The target is a glycosyltransferase from Escherichia coli. The site is a patch of β-strands with neighboring helices and loops, and the binder is a nanobody.

Target: FKNNPSELTIFYPAVPRVFKNYELIISAARKLKEQSNIKFLLTISGTENAYAKYIISLAEGLDNVHFLGYLDKEKINHCYNISDIVCFPSRLETWGLPLSEAKERGKWVLASDFPFTRETLGSYEKKAFFDSNNDDMLVKLIIDFKKGNLKKDISDANFIYRNENVLVGFDELVNFITEEH

Starting binder: QVQLQESGGGLVQAGGSLRLSCATSTHTFSSATMAWFRQAPGKEREFVAVLSGIFGTTDYANSVKNRFTISRDNAKNTVYLQMNSLKPEDTAVYYCAATTFAGLPRSEEEYDNWGQGTQVTVSS

A model of the two together, with the target as the first chain:
Amino acid sequence: FKNNPSELTIFYPAVPRVFKNYELIISAARKLKEQSNIKFLLTISGTENAYAKYIISLAEGLDNVHFLGYLDKEKINHCYNISDIVCFPSRLETWGLPLSEAKERGKWVLASDFPFTRETLGSYEKKAFFDSNNDDMLVKLIIDFKKGNLKKDISDANFIYRNENVLVGFDELVNFITEEH
Amino acid sequence: QVQLQESGGGLVQAGGSLRLSCATSTHTFSSATMAWFRQAPGKEREFVAVLSGIFGTTDYANSVKNRFTISRDNAKNTVYLQMNSLKPEDTAVYYCAATTFAGLPRSEEEYDNWGQGTQVTVSS
């Protein structure tokens, strides 16, 4: 279900904890506020804890960020269905359930670049990674997606330092470490 | 900010019908929670109806339930209030309001964007 074909909807379903890094999404949304057809759906209300209240205060004046609060399974399914991108800026998880659900639904995923996010996404092709501290990088990925410039990623498990500053998977890390260096 | 413009007010006889429109200036209209409030002369502004943009759910003040219907047309970025079986006590300035918070808030303090209002007068 999509009300306007040019609309871009970004969804992040997570309970508000500090390591969930909602700050990055708010910062990106503020930089994108002049893009009238980009919106963010977040599962916080501001009453859950002090962190949630802080995130609401950071979002003051933004009309492109929607605060949904707690969503039951039916409402979560609805949000996945209407979203174009699942954004996952989390810095720490034991397993990224939103990542797994996004994969099952064939959604594009923009995720923070950590071993756990790469492992969860694995060979899934509709993915791109950003530095968890770099809102400009997230903004660029969103704009690239909107322009149709974001290519499927087939290299995650097989990429070994194509550039000297990039290491992209656990298996690649193990091979790199075990090879003569 | 979302800019809201109400229209469709006017004079109508008791028992009649009227449809108010609230056009929005933003492409994020489909996600906003939209409400109608009204204010009669000398009275406080009161809740009339609310629609969740994301979930499509609605709520109504008891005084208008089963007579008024809030709806939306996403292609036109417009929210409507269909008012049937109008009564003289429905005479008021009707305001459209919006918030980016989900739920179905009934308090005017929950809404951060407001239109200028449109007058509805129901003659006996």

Every structure and binding outcome here is predicted, not measured. Numbering is sequential along each chain, with no antibody scheme. Substitutions are always in the binder, and the residues they touch are the target's.

Problem: In CDR2, Ile54 makes a backbone hydrogen bond to target His78. What does I54T do?

Solution: The mutant underperforms the starting design in silico. Threonine keeps the bond, so the cost probably lies in its smaller, more polar side chain.

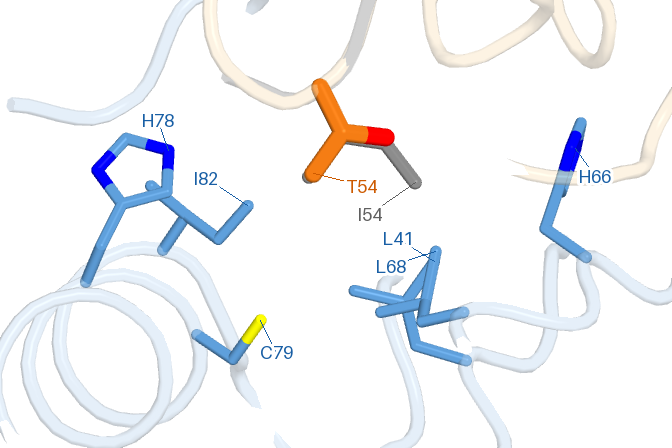
I54T near His66 and His78, with the old side chain gray, the new one orange and target residues blue. In every panel, a dashed line is a polar contact in that particular model; the discussion ignores those that don't recur across predictions.

Problem: Ser31 in CDR1 hydrogen-bonds to Lys39 and touches His66. Thr100 in CDR3 touches Asp63 and His66 and pairs backbones with Phe67. How does S31L+I54Y+T100A fare?

Solution: It underperforms badly in silico, and no reliable binding pose emerges. Lost polar groups or crowding might be responsible.

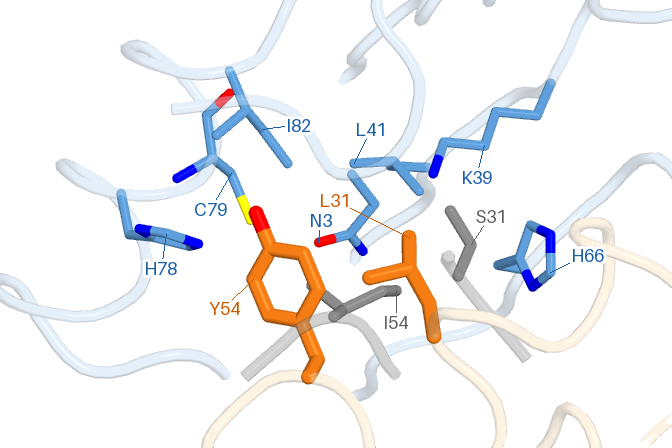
I54Y and S31L near target Lys39, His66 and His78.

Problem: Thr33 has no stable contact, while Ala102 touches Leu68 and, like Thr100, pairs backbones with Phe67. What about T33S+T100R+A102G?

Solution: The prediction hardly moves, so the starting design stays. Arg100 bonds to the Ala59 backbone, and Gly102 loses Leu68. Both still pair with Phe67, suggesting that this pairing tolerates different side chains.

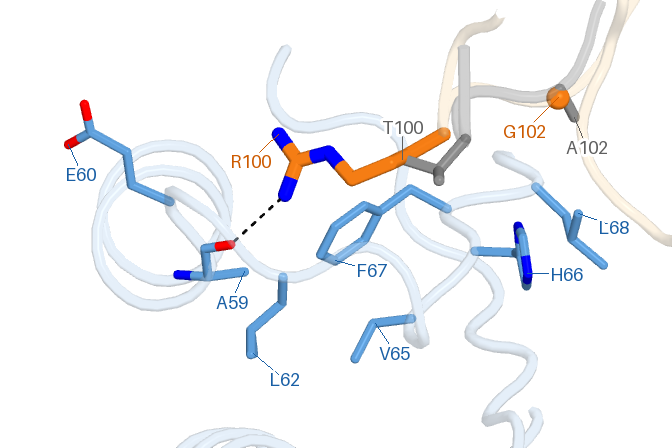
T100R and A102G near target Ala59, Phe67 and Leu68.

Problem: Asp112 in CDR3 has no lasting partner. What follows from reversing its charge with D112R?

Solution: This mutant outperforms the start in silico and becomes the running best. Arg112 grazes Glu60, while binder Val2 reaches Asp63 and Thr100 bonds to the Val65 backbone. A positive charge plausibly suits this acidic stretch.

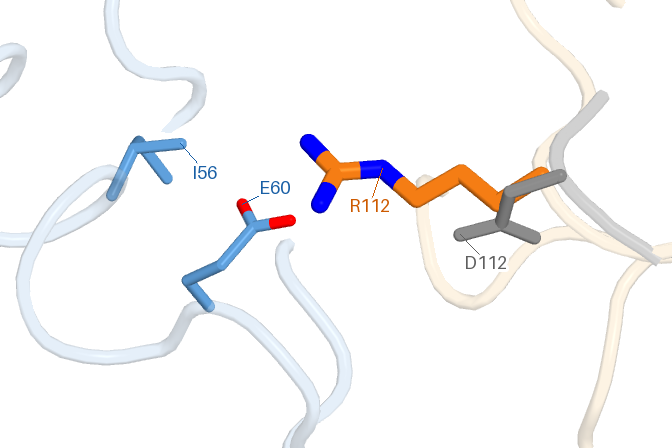
D112R near target Ile56 and Glu60.

Problem: Ala32 in CDR1 just brushes His66. Does adding a hydroxyl through A32S matter?

Solution: The computed result is a tie, and alanine stays. Serine makes the same faint contact, apparently finding no hydrogen-bond partner.

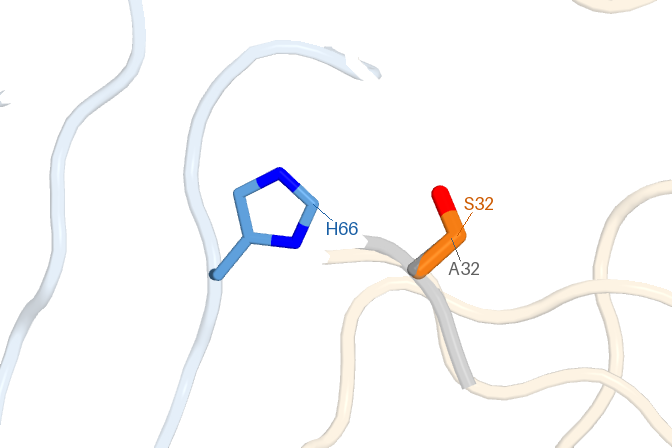
A32S beside target His66.

Problem: Gly53 in CDR2 makes no consistent contact. What does G53T bring?

Solution: It matches the running best in silico and is dropped. Thr53 gains a backbone bond to Asn3 and CDR1 gains contacts with His66, but losing bonds to target Glu7 and Lys39 may cancel any benefit.

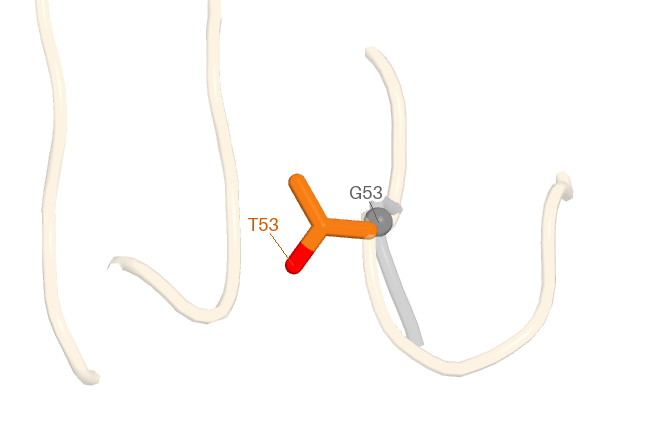
G53T, with no target residue close enough to draw.

Problem: Ser30 in CDR1 bonds to Glu7, Ile54 to His78, and Thr100 to the Val65 and Phe67 backbones. How does S30N+I54Q+T100N compare?

Solution: In silico, it underperforms. Asn30 only skims Asn4 and Glu7, although Gln54 bonds to His78 and Asn100 adds a bond to the Leu62 backbone. The lost Glu7 bond or a more polar position 54 could be the cause.

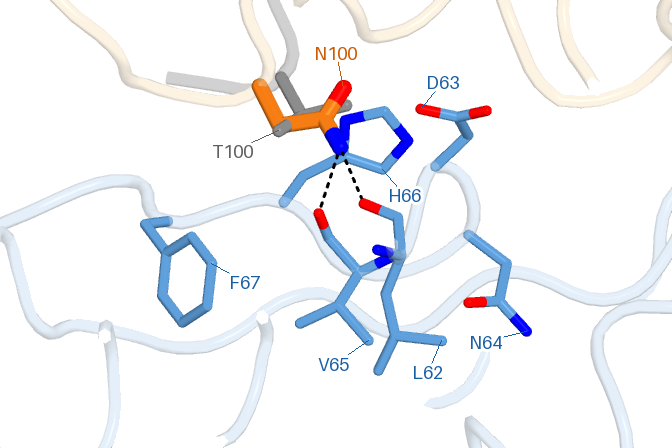
T100N near target Leu62, Val65 and Phe67.

Problem: Phe101 in CDR3 rests against Ile56 and Phe67, while Ser31 holds Lys39 and Ile54 holds His78. What happens with S31K+I54W+F101I?

Solution: The mutant underperforms by a wide margin in silico and cannot be placed confidently on the target. Bulk at 54 and the missing ring at 101 are suspects, but neither is tested alone.

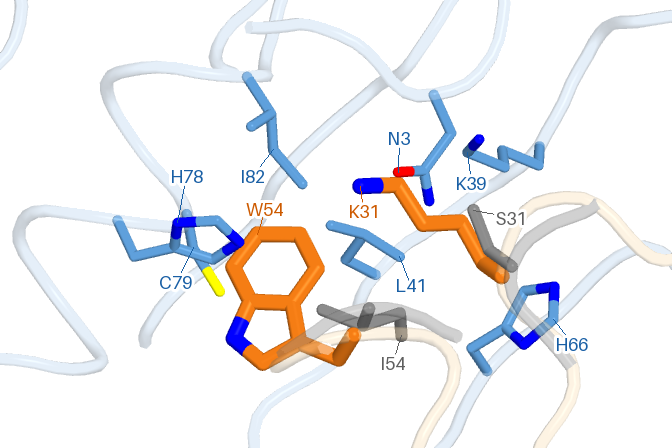
I54W and S31K laid onto the earlier pose, near target Lys39 and His78.

Problem: Thr57 in CDR2 lacks a regular partner. What does an acid, T57D, do here?

Solution: It draws level in silico and is not kept. Asp57 barely reaches Lys75, perhaps too loosely for the opposite charges to matter.

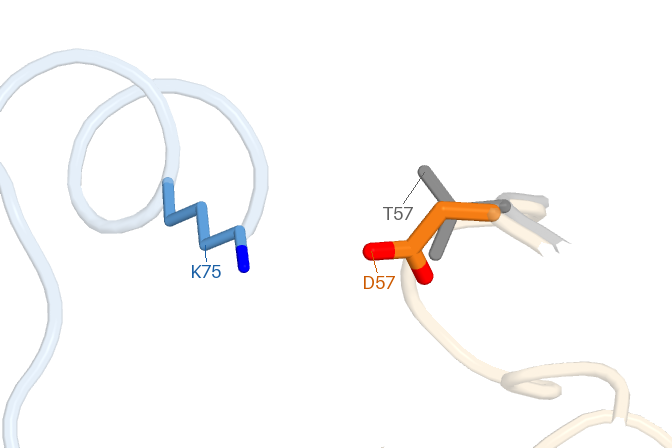
T57D beside target Lys75.

Problem: Ser30 bonds to Glu7, Ser31 to Lys39, and Ala102 lies against Phe67 and Leu68. Where does S30Y+S31D+A102T land?

Solution: It underperforms the running best in silico. Tyr30 trades Glu7 for Asn3 and Asn4, and Thr102 adds bonds to the target backbone. Asp31 forms a salt bridge with Lys39 but sits close to Glu7, so repulsion and the lost Glu7 bond may outweigh the gains.

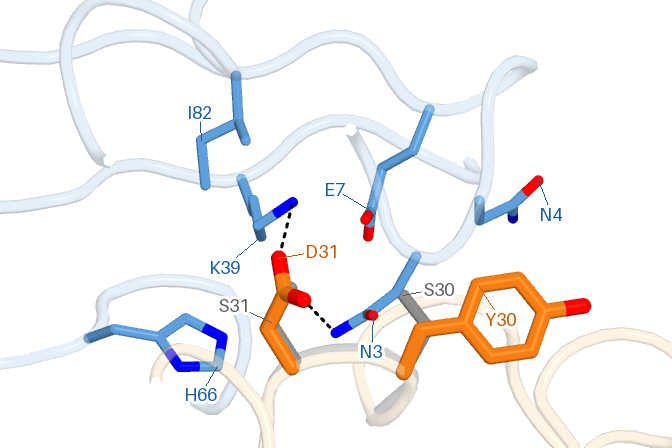
S31D and S30Y near target Asn3, Glu7 and Lys39.

Problem: Phe29 in CDR1 leans on Asp63. What is the effect of F29H?

Solution: The predicted standing is about the same, so phenylalanine stays. His29 bonds to the Ser36 backbone and touches Asn37, Lys39 and Asn64, seemingly an even trade.

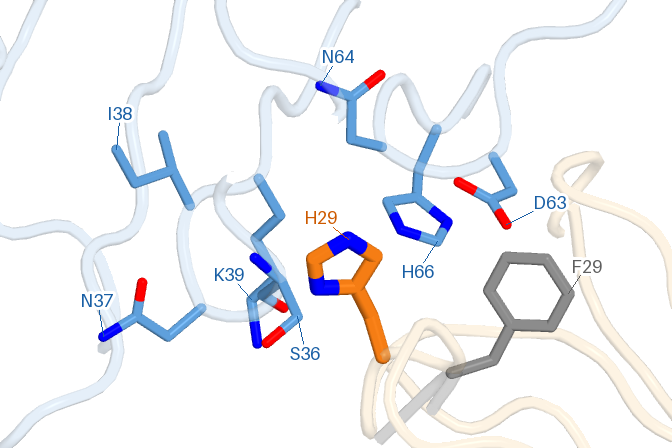
F29H near target Ser36, Asn37 and Asp63.

Problem: Glu110 in CDR3 has no steady contact. What comes of E110L?

Solution: The mutant outperforms in silico and is carried forward. Leu110 has no steady contact either, though binder Phe55 gains Leu68 and Val2 loses Asp63. The contacts do not clearly explain the gain.

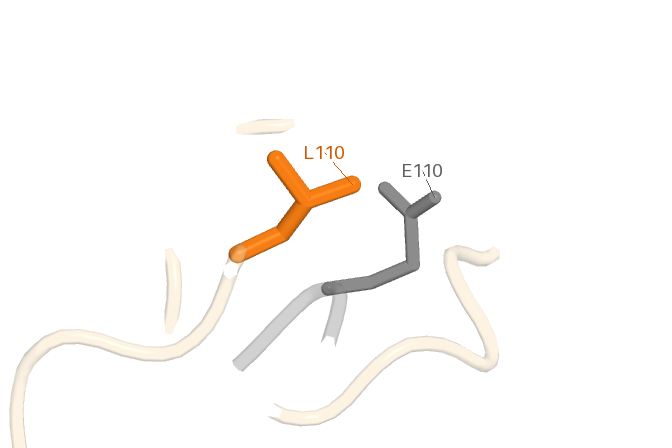
E110L, with no target residue within drawing range.

Problem: Thr28 in CDR1 grazes Ser36 and Asp63, Ser31 contacts Lys39 and His66, and Thr57 remains unpartnered. How does T28A+S31R+T57D do?

Solution: It outperforms the running best in silico and replaces it. Ala28 brushes Lys39 and Asp63. Arg31 bonds to Thr9 while lying against Lys39 and His66, and Asp57 now forms a salt bridge with Lys75. Binder His27 and Asn113 gain bonds to Lys39 and Asp63, respectively. Arginine's reach and the bridge may both help, but T57D alone made little difference earlier, and no single substitution can take the credit.

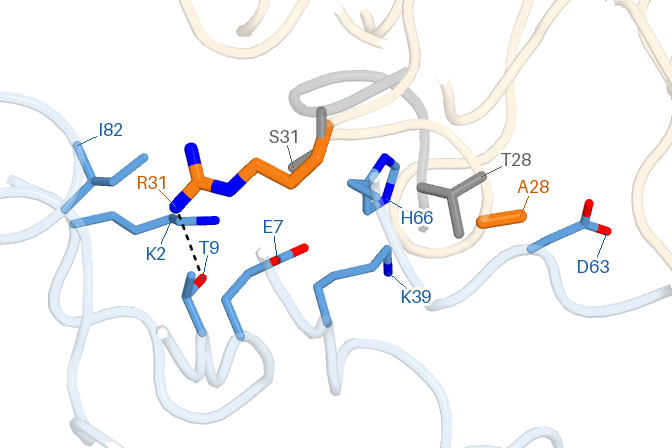
S31R and T28A near target Thr9, Lys39 and His66.

Problem: Phe55 in CDR2 nestles among Leu71, Lys75, His78 and Cys79. Asp57 pairs with Lys75, and Thr100 bonds to Val65 and Phe67. What does F55Y+D57K+T100I yield?

Solution: It underperforms severely in silico, leaving no trustworthy pose. Possible causes include a buried tyrosine hydroxyl, a lysine facing target Lys75 and the loss of a polar side chain at 100.

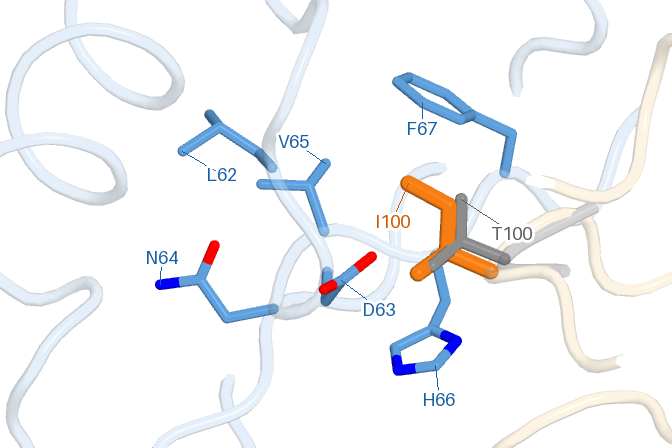
T100I laid onto the earlier pose, near target Val65, His66 and Phe67.

Problem: Arg112 by now bonds to the Gly61 backbone and forms a salt bridge with Asp63. How does R112Q fare?

Solution: In silico it underperforms, so arginine stays. Gln112 has no stable contact, and binder Asn113 loses Asp63, although Ala28 gains a backbone bond to Lys39. Arginine's charge and length probably both matter.

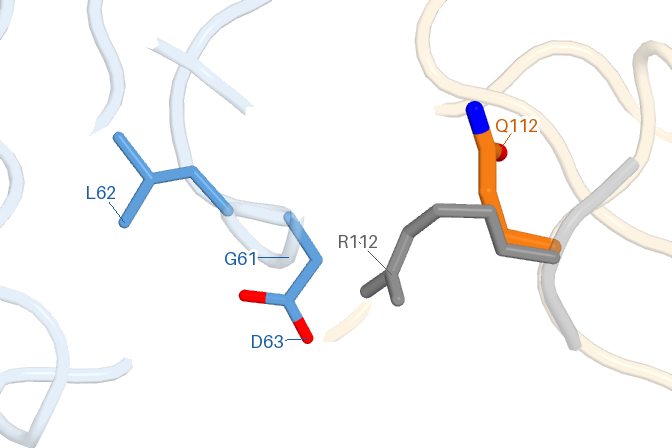
R112Q near target Gly61 and Asp63.

The overall best carries T28A+S31R+T57D+E110L+D112R. It far outperforms the start in silico, with a confidently predicted interface.

Final binder: QVQLQESGGGLVQAGGSLRLSCATSTHAFSRATMAWFRQAPGKEREFVAVLSGIFGDTDYANSVKNRFTISRDNAKNTVYLQMNSLKPEDTAVYYCAATTFAGLPRSEELYRNWGQGTQVTVSS

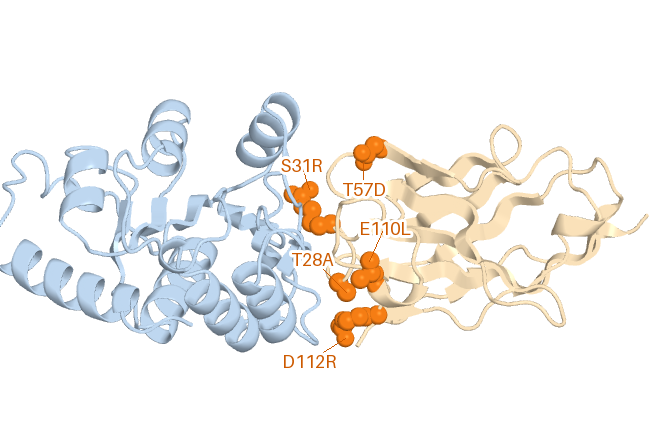
The final complex, with the target pale blue, the binder pale orange and the substituted side chains as orange spheres.

The predictions favor a binder whose CDR3 pairs backbones with target Phe67 through positions 100 and 102, with a polar side chain at 100 and Phe101 against Ile56 and Phe67. In CDR2 they favor hydrophobic Ile54 and Phe55 against the target helix bearing His78.

Around this core, the preferred binder residues are polar or charged: Ser30 for Glu7, Arg31 for Thr9, Asp57 for Lys75 and Arg112 for Asp63. Leucine is preferred to glutamate at 110, for unclear reasons.

Single substitutions argue against threonine at 54 and against giving up Arg112. Combined mutants warn, less certainly, against large aromatics at 54, like charges near target Glu7 or Lys75, and replacing binder Phe55 or Phe101.